Target, ethyl tert-butyl ether degradation protein EthD from Pseudomonadota: MLKQIVLLKRRPGMTMEEFKDYYENVHSKLGEKYMPLARRYFRRYVCPEPNPITRQVEELDFDVVMEIWWDSREDFESTMESIGSGEIHRLFVEDEKKIFDRHSNRVFTVEEKESVMDRSWEGC

Starting design, a 71-residue minibinder: QTLGQRFAPFDIDDIKEVARQHGVPGYKEMNSTNAVHGILVVAKEKGKSYDEIQRLKSEVLDKLAEIYGNQ

A model of the two together, with the target as the first chain:
Amino acid sequence: MLKQIVLLKRRPGMTMEEFKDYYENVHSKLGEKYMPLARRYFRRYVCPEPNPITRQVEELDFDVVMEIWWDSREDFESTMESIGSGEIHRLFVEDEKKIFDRHSNRVFTVEEKESVMDRSWEGC
Amino acid sequence: QTLGQRFAPFDIDDIKEVARQHGVPGYKEMNSTNAVHGILVVAKEKGKSYDEIQRLKSEVLDKLAEIYGNQ
């Protein structure tokens, strides 16, 4: 499983309510249509928490952690190629301009290491 | 019936023709990656599940590999 993460900030002048409404009802529908090989597609809207050291809620450089899960790198790369060209690319760029501060985006994949937190099944 | 059962023998023109038959816009100007992707977009619009779409992708790619791998 390959997990793509994109940190995104709303367009200047949008409230968080306007941003969520547009993303869920308009922009995400492009992704749902044009990413048929995506196994999962998430918008994880940020809820800032107090910093455990400073005890303060810090301002963040992003409003949403978007995730797409791909079964393979090939599915990821072929999809990026297809939506990054021609009319589909134009549709995405035009819609992105309506919702995001596009130059604030950060795109990456992760190497995931997972701990086993419940070992009671091993001990019976 | 799956979309893969309706495919003609594969080359790039065969993939474009299948894309045309499934109503993929702009099929004549597509490379094979974009044509296959368009077939999957149409399949999703027709309500195919994620697993059906993955099987269709594999069927199309296997046919392409069979045609070009025998050359």

The site on EthD includes a helix bearing Glu32, Lys33 and Tyr34, a loop with Pro36, Leu37 and Ala38, the strand residue Arg39, and a mostly helical stretch from Asp71 to Ile88. The binder faces it mainly with helices 3 and 4. All structures and outcomes here are computer predictions, not measurements. Edited residues are always the binder's, and their contact partners the target's.

## Trial 1

Problem: Loop residue Glu29 has no steady target contact. What does Glu29Asp do?

Solution: The edit is predicted to improve binding, and this design becomes the current lead. Asp29 makes no steady contact either, so contacts do not explain the gain.

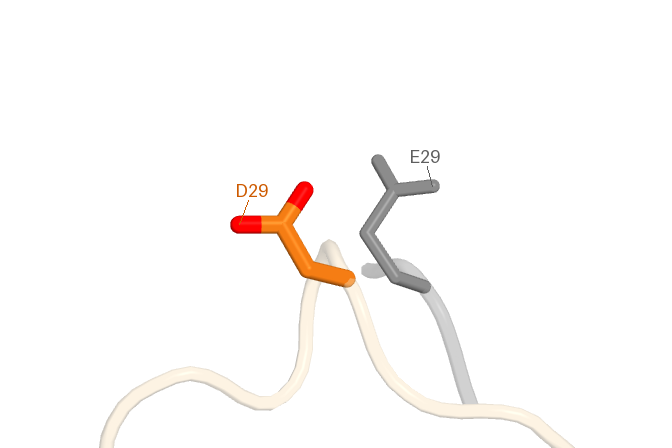
Glu29Asp, with the old side chain gray and the new orange; target residues, blue in close-ups, are too distant to appear. These views use one predicted model apiece and draw its polar contacts as dashes; the description keeps to bonds found in a majority of the models.

## Trial 2

Problem: Glu45 in helix 3 forms a salt bridge with target Lys33. In helix 4, Asp51 grazes Arg39 and Ile53 rests on Pro36. How do Glu45His, Asp51Ser and Ile53Met fare together?

Solution: Predicted affinity falls sharply. Met53 still meets Pro36, but His45 and Ser51 have no steady partners. Removing acids opposite positive charges may contribute.

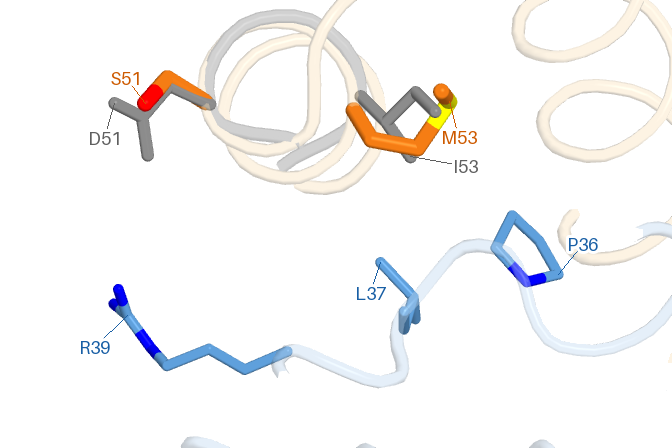
Ile53Met and Asp51Ser with target Pro36, Leu37 and Arg39.

## Trial 3

Problem: Arg6 in helix 1 packs against target Glu74 and pairs with its charge. What follows from Arg6Lys?

Solution: The design scores about level with the current lead, which stays. Lysine, also long and positive, preserves both interactions.

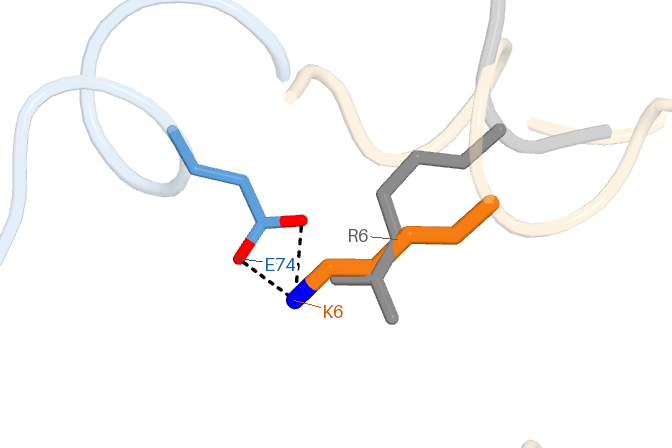
Arg6Lys with target Glu74.

## Trial 4

Problem: Arg6 pairs with target Glu74, and Glu45 with Lys33. Lys44 in helix 3 hydrogen-bonds to the Glu32 backbone and leans on Pro36. What about Arg6Asp, Lys44Met and Glu45Asp?

Solution: The calculation disfavors them. Asp6 puts negative charge beside Glu74, Met44 packs on Lys33 and Pro36 without the hydrogen bond, and Asp45 seems too short for the salt bridge. Any of these could cost.

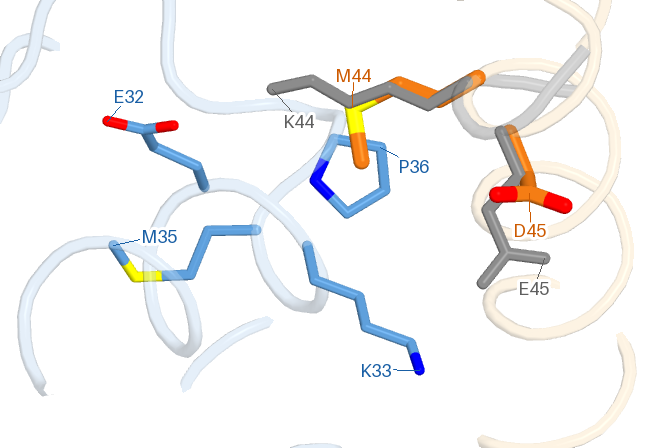
Lys44Met and Glu45Asp with target Glu32, Lys33, Met35 and Pro36.

## Trial 5

Problem: Lys57 in helix 4 lies against target Leu37 and forms a salt bridge with Asp75. What does Lys57Gly do?

Solution: It is predicted to impair binding severely, and the binder cannot be placed reliably. Glycine offers neither charge nor side chain, and may also loosen the helix.

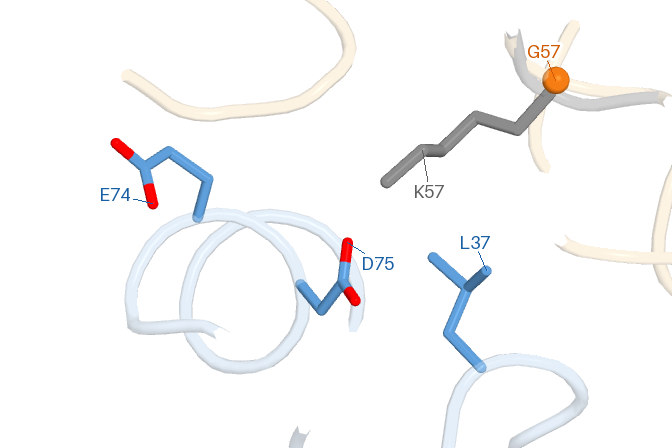
Lys57Gly with target Leu37, Glu74 and Asp75.

## Trial 6

Problem: In helix 3, Thr33 hydrogen-bonds to target Glu81, Asn34 to Ser82 and Ser85, and His37 to Ser78; His37 also packs on Thr79 and Ser82. How do Thr33Tyr, Asn34Leu and His37Thr compare?

Solution: They score far below the current lead. Tyr33 and Leu34 only brush the serine patch, and Thr37 keeps just Ser82. The combined loss of hydrogen bonds and close fit is a likely cause.

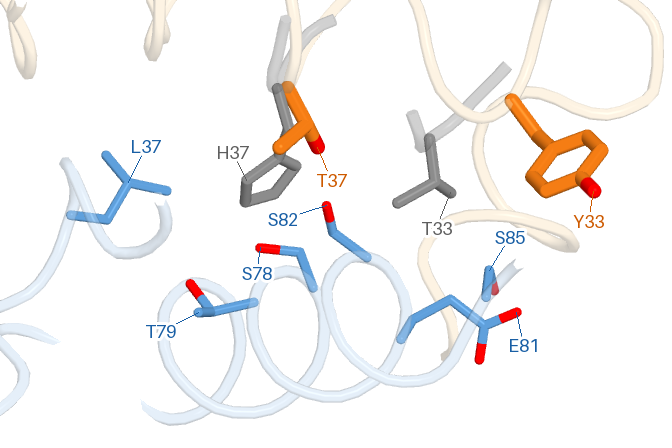
His37Thr and Thr33Tyr with target Leu37, Ser78, Thr79, Glu81, Ser82 and Ser85.

## Trial 7

Problem: Leu40 in helix 3 covers target Pro36 and Leu37, and Glu45 pairs with Lys33. Tyr50 in helix 4 lies across Leu37, Ala38 and Arg39, hydrogen-bonding to Asp71 and the Leu37 backbone. What follows from Leu40Ile, Glu45Leu and Tyr50Glu?

Solution: Predicted affinity falls steeply, with no dependable pose. Replacing a broad ring with an acid near Asp71 is one suspect, alongside the lost charge at 45.

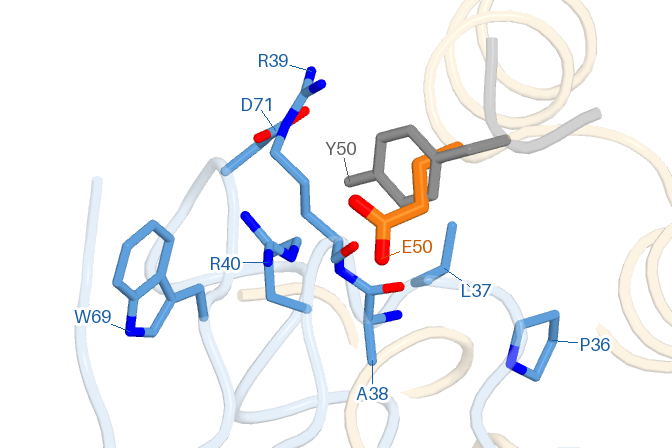
Tyr50Glu overlaid on the earlier pose, with target Pro36 to Arg40, Trp69 and Asp71.

## Trial 8

Problem: Val41 in helix 3 sits against target Tyr34 and Pro36, while Glu45 and Lys57 pair with Lys33 and Asp75. What about Val41Thr, Glu45Asp and Lys57Glu?

Solution: The set is strongly disfavored by the calculation, and the binder's placement is uncertain. Glu57 would probably repel Asp75, and Thr41 would bring a hydroxyl into a nonpolar contact.

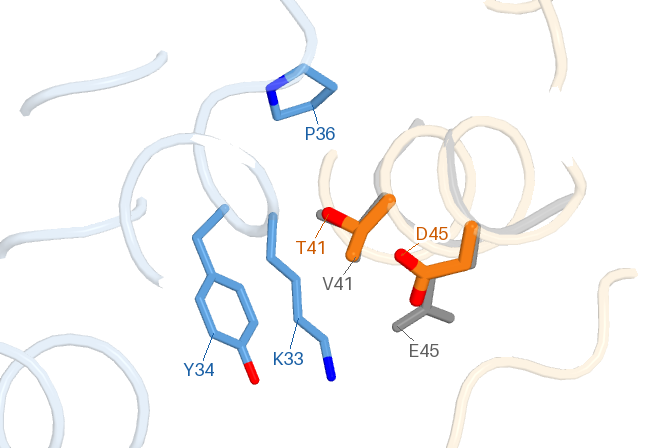
Val41Thr and Glu45Asp with target Lys33, Tyr34 and Pro36.

## Trial 9

Problem: Arg6 pairs with target Glu74, Leu40 covers Pro36 and Leu37, and Asn70 in helix 4 has no steady partner. How do Arg6Asn, Leu40Phe and Asn70Ala fare?

Solution: They score above the current lead, and all are carried forward. Phe40 covers the same residues, binder His37 gains target Leu37, Asn6 only grazes Glu81, and Ala70 has no steady contact. The larger ring may fit better, though no edit is isolated. The Glu74 salt bridge appears dispensable.

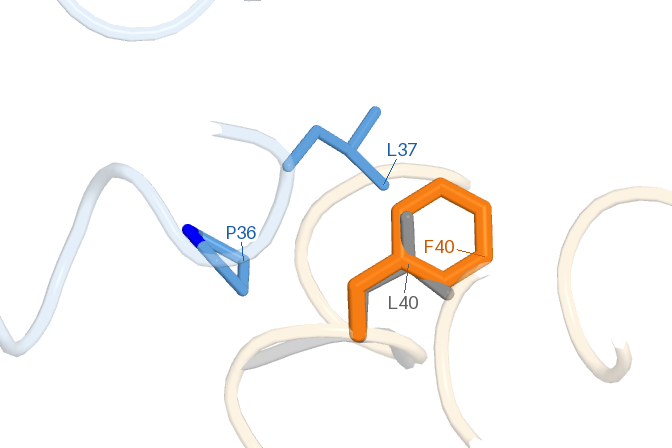
Leu40Phe with target Pro36 and Leu37.

## Trial 10

Problem: Asn6 just brushes target Glu81. What does Asn6Gln do?

Solution: Predicted affinity falls markedly. Gln6 grazes Glu74, and binder Thr2 and Leu3 gain packing, but Asn34 loses its bond to Ser85 and His37 loses Ser78 and Leu37. The pose seems to shift. Length alone cannot explain this, since arginine and lysine were accommodated earlier.

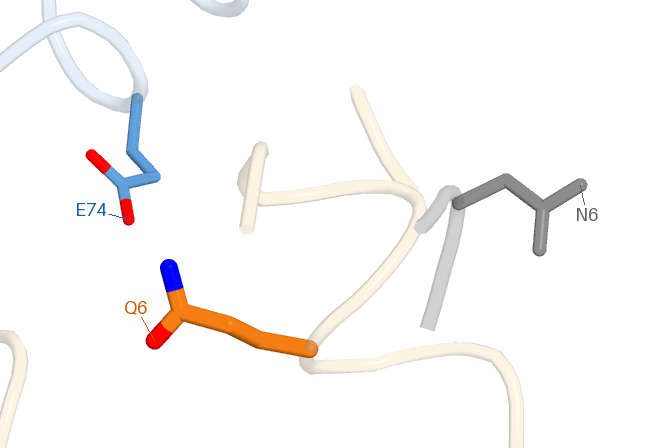
Asn6Gln with target Glu74, the old binder overlaid on the new pose.

## Trial 11

Problem: Phe40 lies over target Pro36 and Leu37. How does Phe40Val compare?

Solution: It scores far below the current lead. Val40 touches both residues, but contacts along helix 3 rearrange, with binder Asn34 losing Ser85 and His37 losing Leu37. Valine is probably too small to seat the helix as well, and its branching suits helices less.

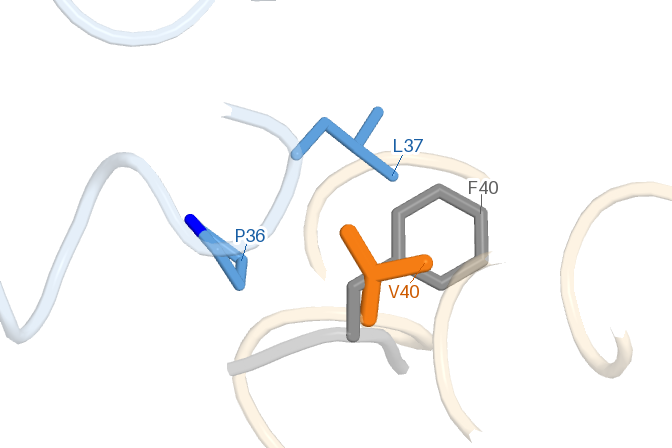
Phe40Val with target Pro36 and Leu37.

## Trial 12

Problem: Tyr50 spans target Leu37 to Arg39 and bonds to Asp71, Asp51 grazes Arg39, and Ile53 meets Pro36. What about Tyr50Glu, Asp51Ser and Ile53Val?

Solution: These are predicted to impair binding greatly, leaving no trustworthy pose. Tyr50Glu, shared with trial 7, is again a suspect but is not tested alone.

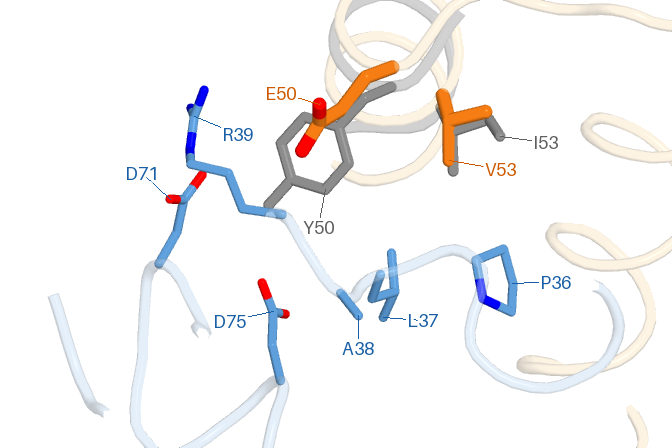
Tyr50Glu and Ile53Val overlaid on the earlier pose, with target Pro36 to Arg39, Asp71 and Asp75.

## Trial 13

Problem: Ile53 rests on target Pro36. What follows from Ile53Asn?

Solution: The calculation strongly disfavors it. Asn53 only skims Pro36 and Leu37, and binder His37 and Lys57 both lose their packing on Leu37. A polar amide probably suits this nonpolar patch poorly.

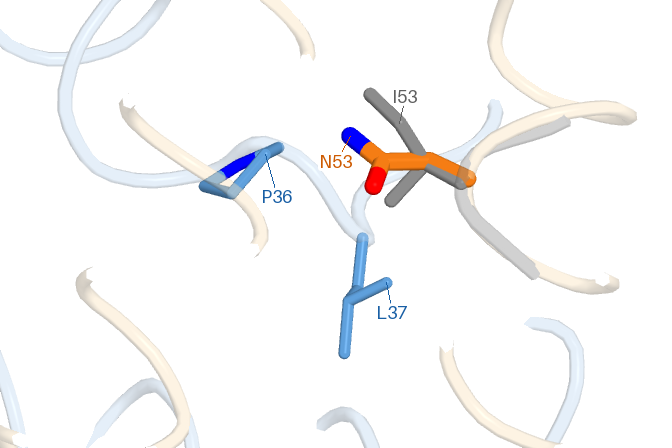
Ile53Asn with target Pro36 and Leu37.

## Trial 14

Problem: Phe7 in helix 1 and loop residue Asp11 have no steady partners. His37 packs on target Leu37, Thr79 and Ser82 and hydrogen-bonds to Ser78. How do Phe7Leu, Asp11Pro and His37Met fare?

Solution: Predicted affinity rises, making this the current lead. Met37 gives up the hydrogen bond but reaches Pro36, Leu37, Ser78 and Ser82. The binder's Leu3 backbone now bonds to Ser78 and Asp51 pairs with Arg39, while Lys57 leaves Leu37. Flexible, nonpolar methionine may suit the loop, though Leu7 and Pro11 could help indirectly.

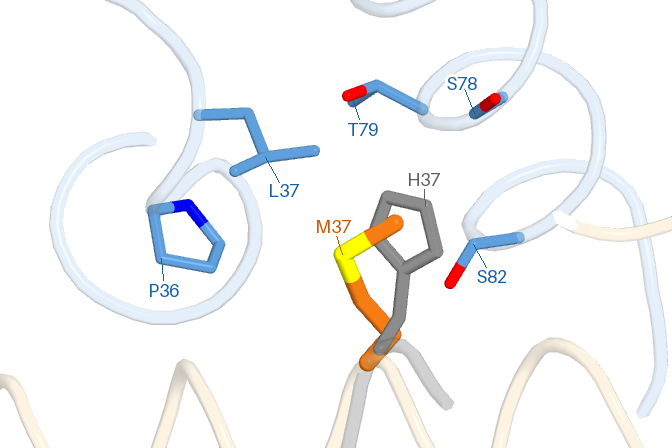
His37Met with target Pro36, Leu37, Ser78, Thr79 and Ser82.

## Trial 15

Problem: Loop residue Thr2 touches target Glu77, Thr33 packs on Glu81 and Ser82, and Tyr50 bonds to Asp71 and the Leu37 backbone. What about Thr2Ala, Thr33Ile and Tyr50Arg?

Solution: The design scores below the current lead. Ala2 makes only glancing contact, while Ile33 keeps its partners. Arg50 pairs with Asp71 but loses Leu37 and brings positive charge beside Arg39, which may outweigh the new salt bridge. Binder Asp51 also loses Arg39, and Asn34 loses Ser85.

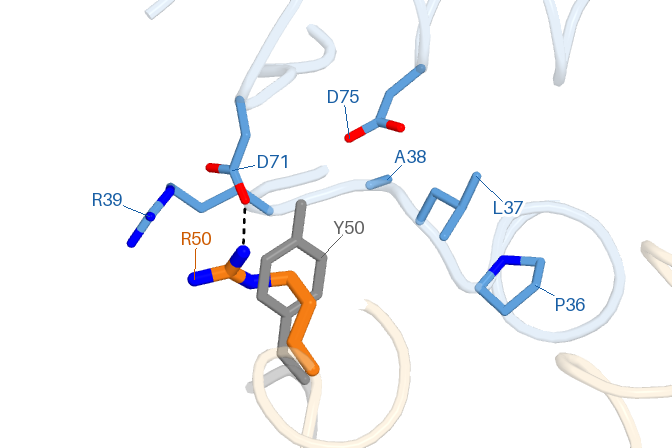
Tyr50Arg with target Pro36 to Arg39, Asp71 and Asp75.

## Trial 16

Problem: Thr33 meets target Glu81 and Ser82, Lys44 bonds to the Glu32 backbone, and Tyr50 stretches from Leu37 to Asp71. What follows from Thr33Gly, Lys44Tyr and Tyr50Thr?

Solution: They are predicted to impair binding. Gly33 has no steady contact, Tyr44 packs on Glu32 and Lys33 without a hydrogen bond, and Thr50 retains only Arg39. The losses probably add up.

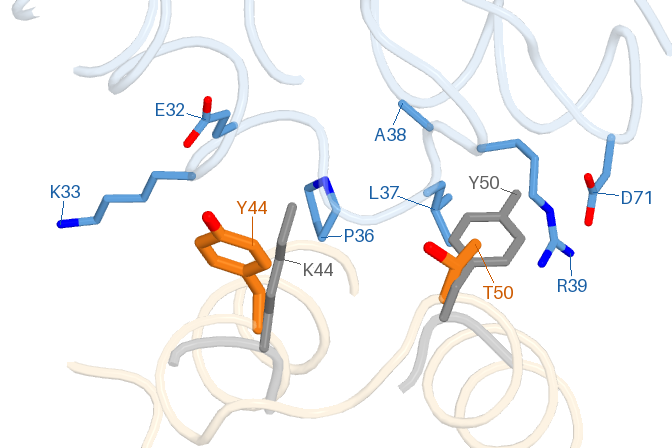
Tyr50Thr and Lys44Tyr with target Glu32, Lys33, Pro36 to Arg39 and Asp71.

## Trial 17

Problem: Glu45 forms a salt bridge with target Lys33. What does Glu45Tyr do?

Solution: Predicted affinity falls. Tyr45 finds no steady partner, binder Val41 slips off Lys33, and Asn34 stops packing on Ser82. This single edit suggests that the charge pair itself contributes.

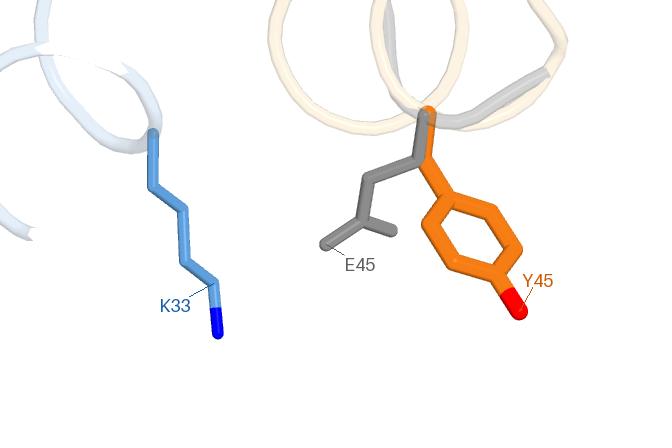
Glu45Tyr with target Lys33.

## Trial 18

Problem: Val41 packs on target Lys33, Tyr34 and Pro36, Glu45 pairs with Lys33, and Gln54 in helix 4 hydrogen-bonds to Asp75. How do Val41Phe, Glu45Asp and Gln54Met compare?

Solution: They score far below the current lead. Phe41 reaches Ile88, but Asp45 loses the salt bridge and Met54 only grazes Leu37 and Asp75. Binder Asn34 and Met37 also lose serine contacts, so the ring may be nudging helix 3 aside.

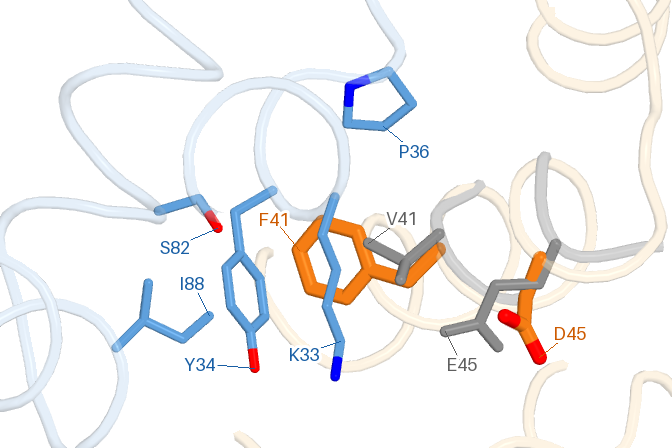
Val41Phe and Glu45Asp with target Lys33, Tyr34, Pro36, Ser82 and Ile88.

## The final design

The best design comes from trial 14 and carries Arg6Asn, Phe7Leu, Asp11Pro, Glu29Asp, His37Met, Leu40Phe and Asn70Ala. It scores far above the start, with a confidently predicted interface.

Final sequence: QTLGQNLAPFPIDDIKEVARQHGVPGYKDMNSTNAVMGIFVVAKEKGKSYDEIQRLKSEVLDKLAEIYGAQ

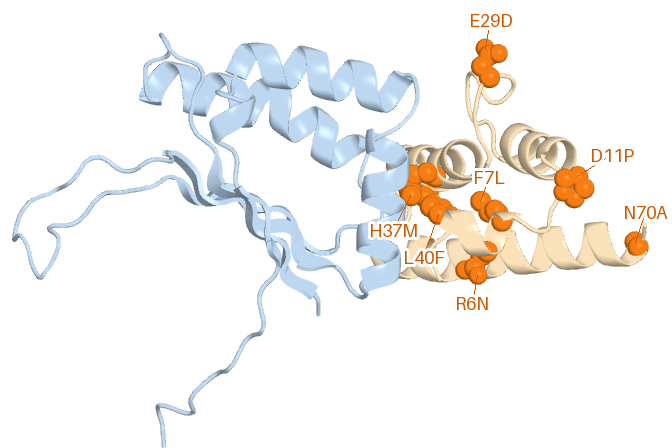
The final complex, with the target pale blue, the binder pale orange and side chains changed from the start as orange spheres.

## What EthD wants from a binder

The predictions favor nonpolar cover for target Pro36 and Leu37, supplied by binder Met37, Phe40 and Val41, with Ile53 nearby. Tyr50 combines broad packing with hydrogen bonds to Asp71 and the Leu37 backbone, and every design replacing it scores lower, though always with other edits.

Around this center, the predictions favor matched polar partners: binder Glu45 for target Lys33, Lys57 and Gln54 for Asp75, Asp51 for Arg39, Lys44 for the Glu32 backbone, and Asn34 for Ser82 and Ser85.

Single edits argue against valine at binder position 40, asparagine at 53, glycine at 57, tyrosine at 45 and glutamine at 6. Combined edits also caution against shortening Glu45 to aspartate or placing like charges near target Arg39, Asp71 or Asp75.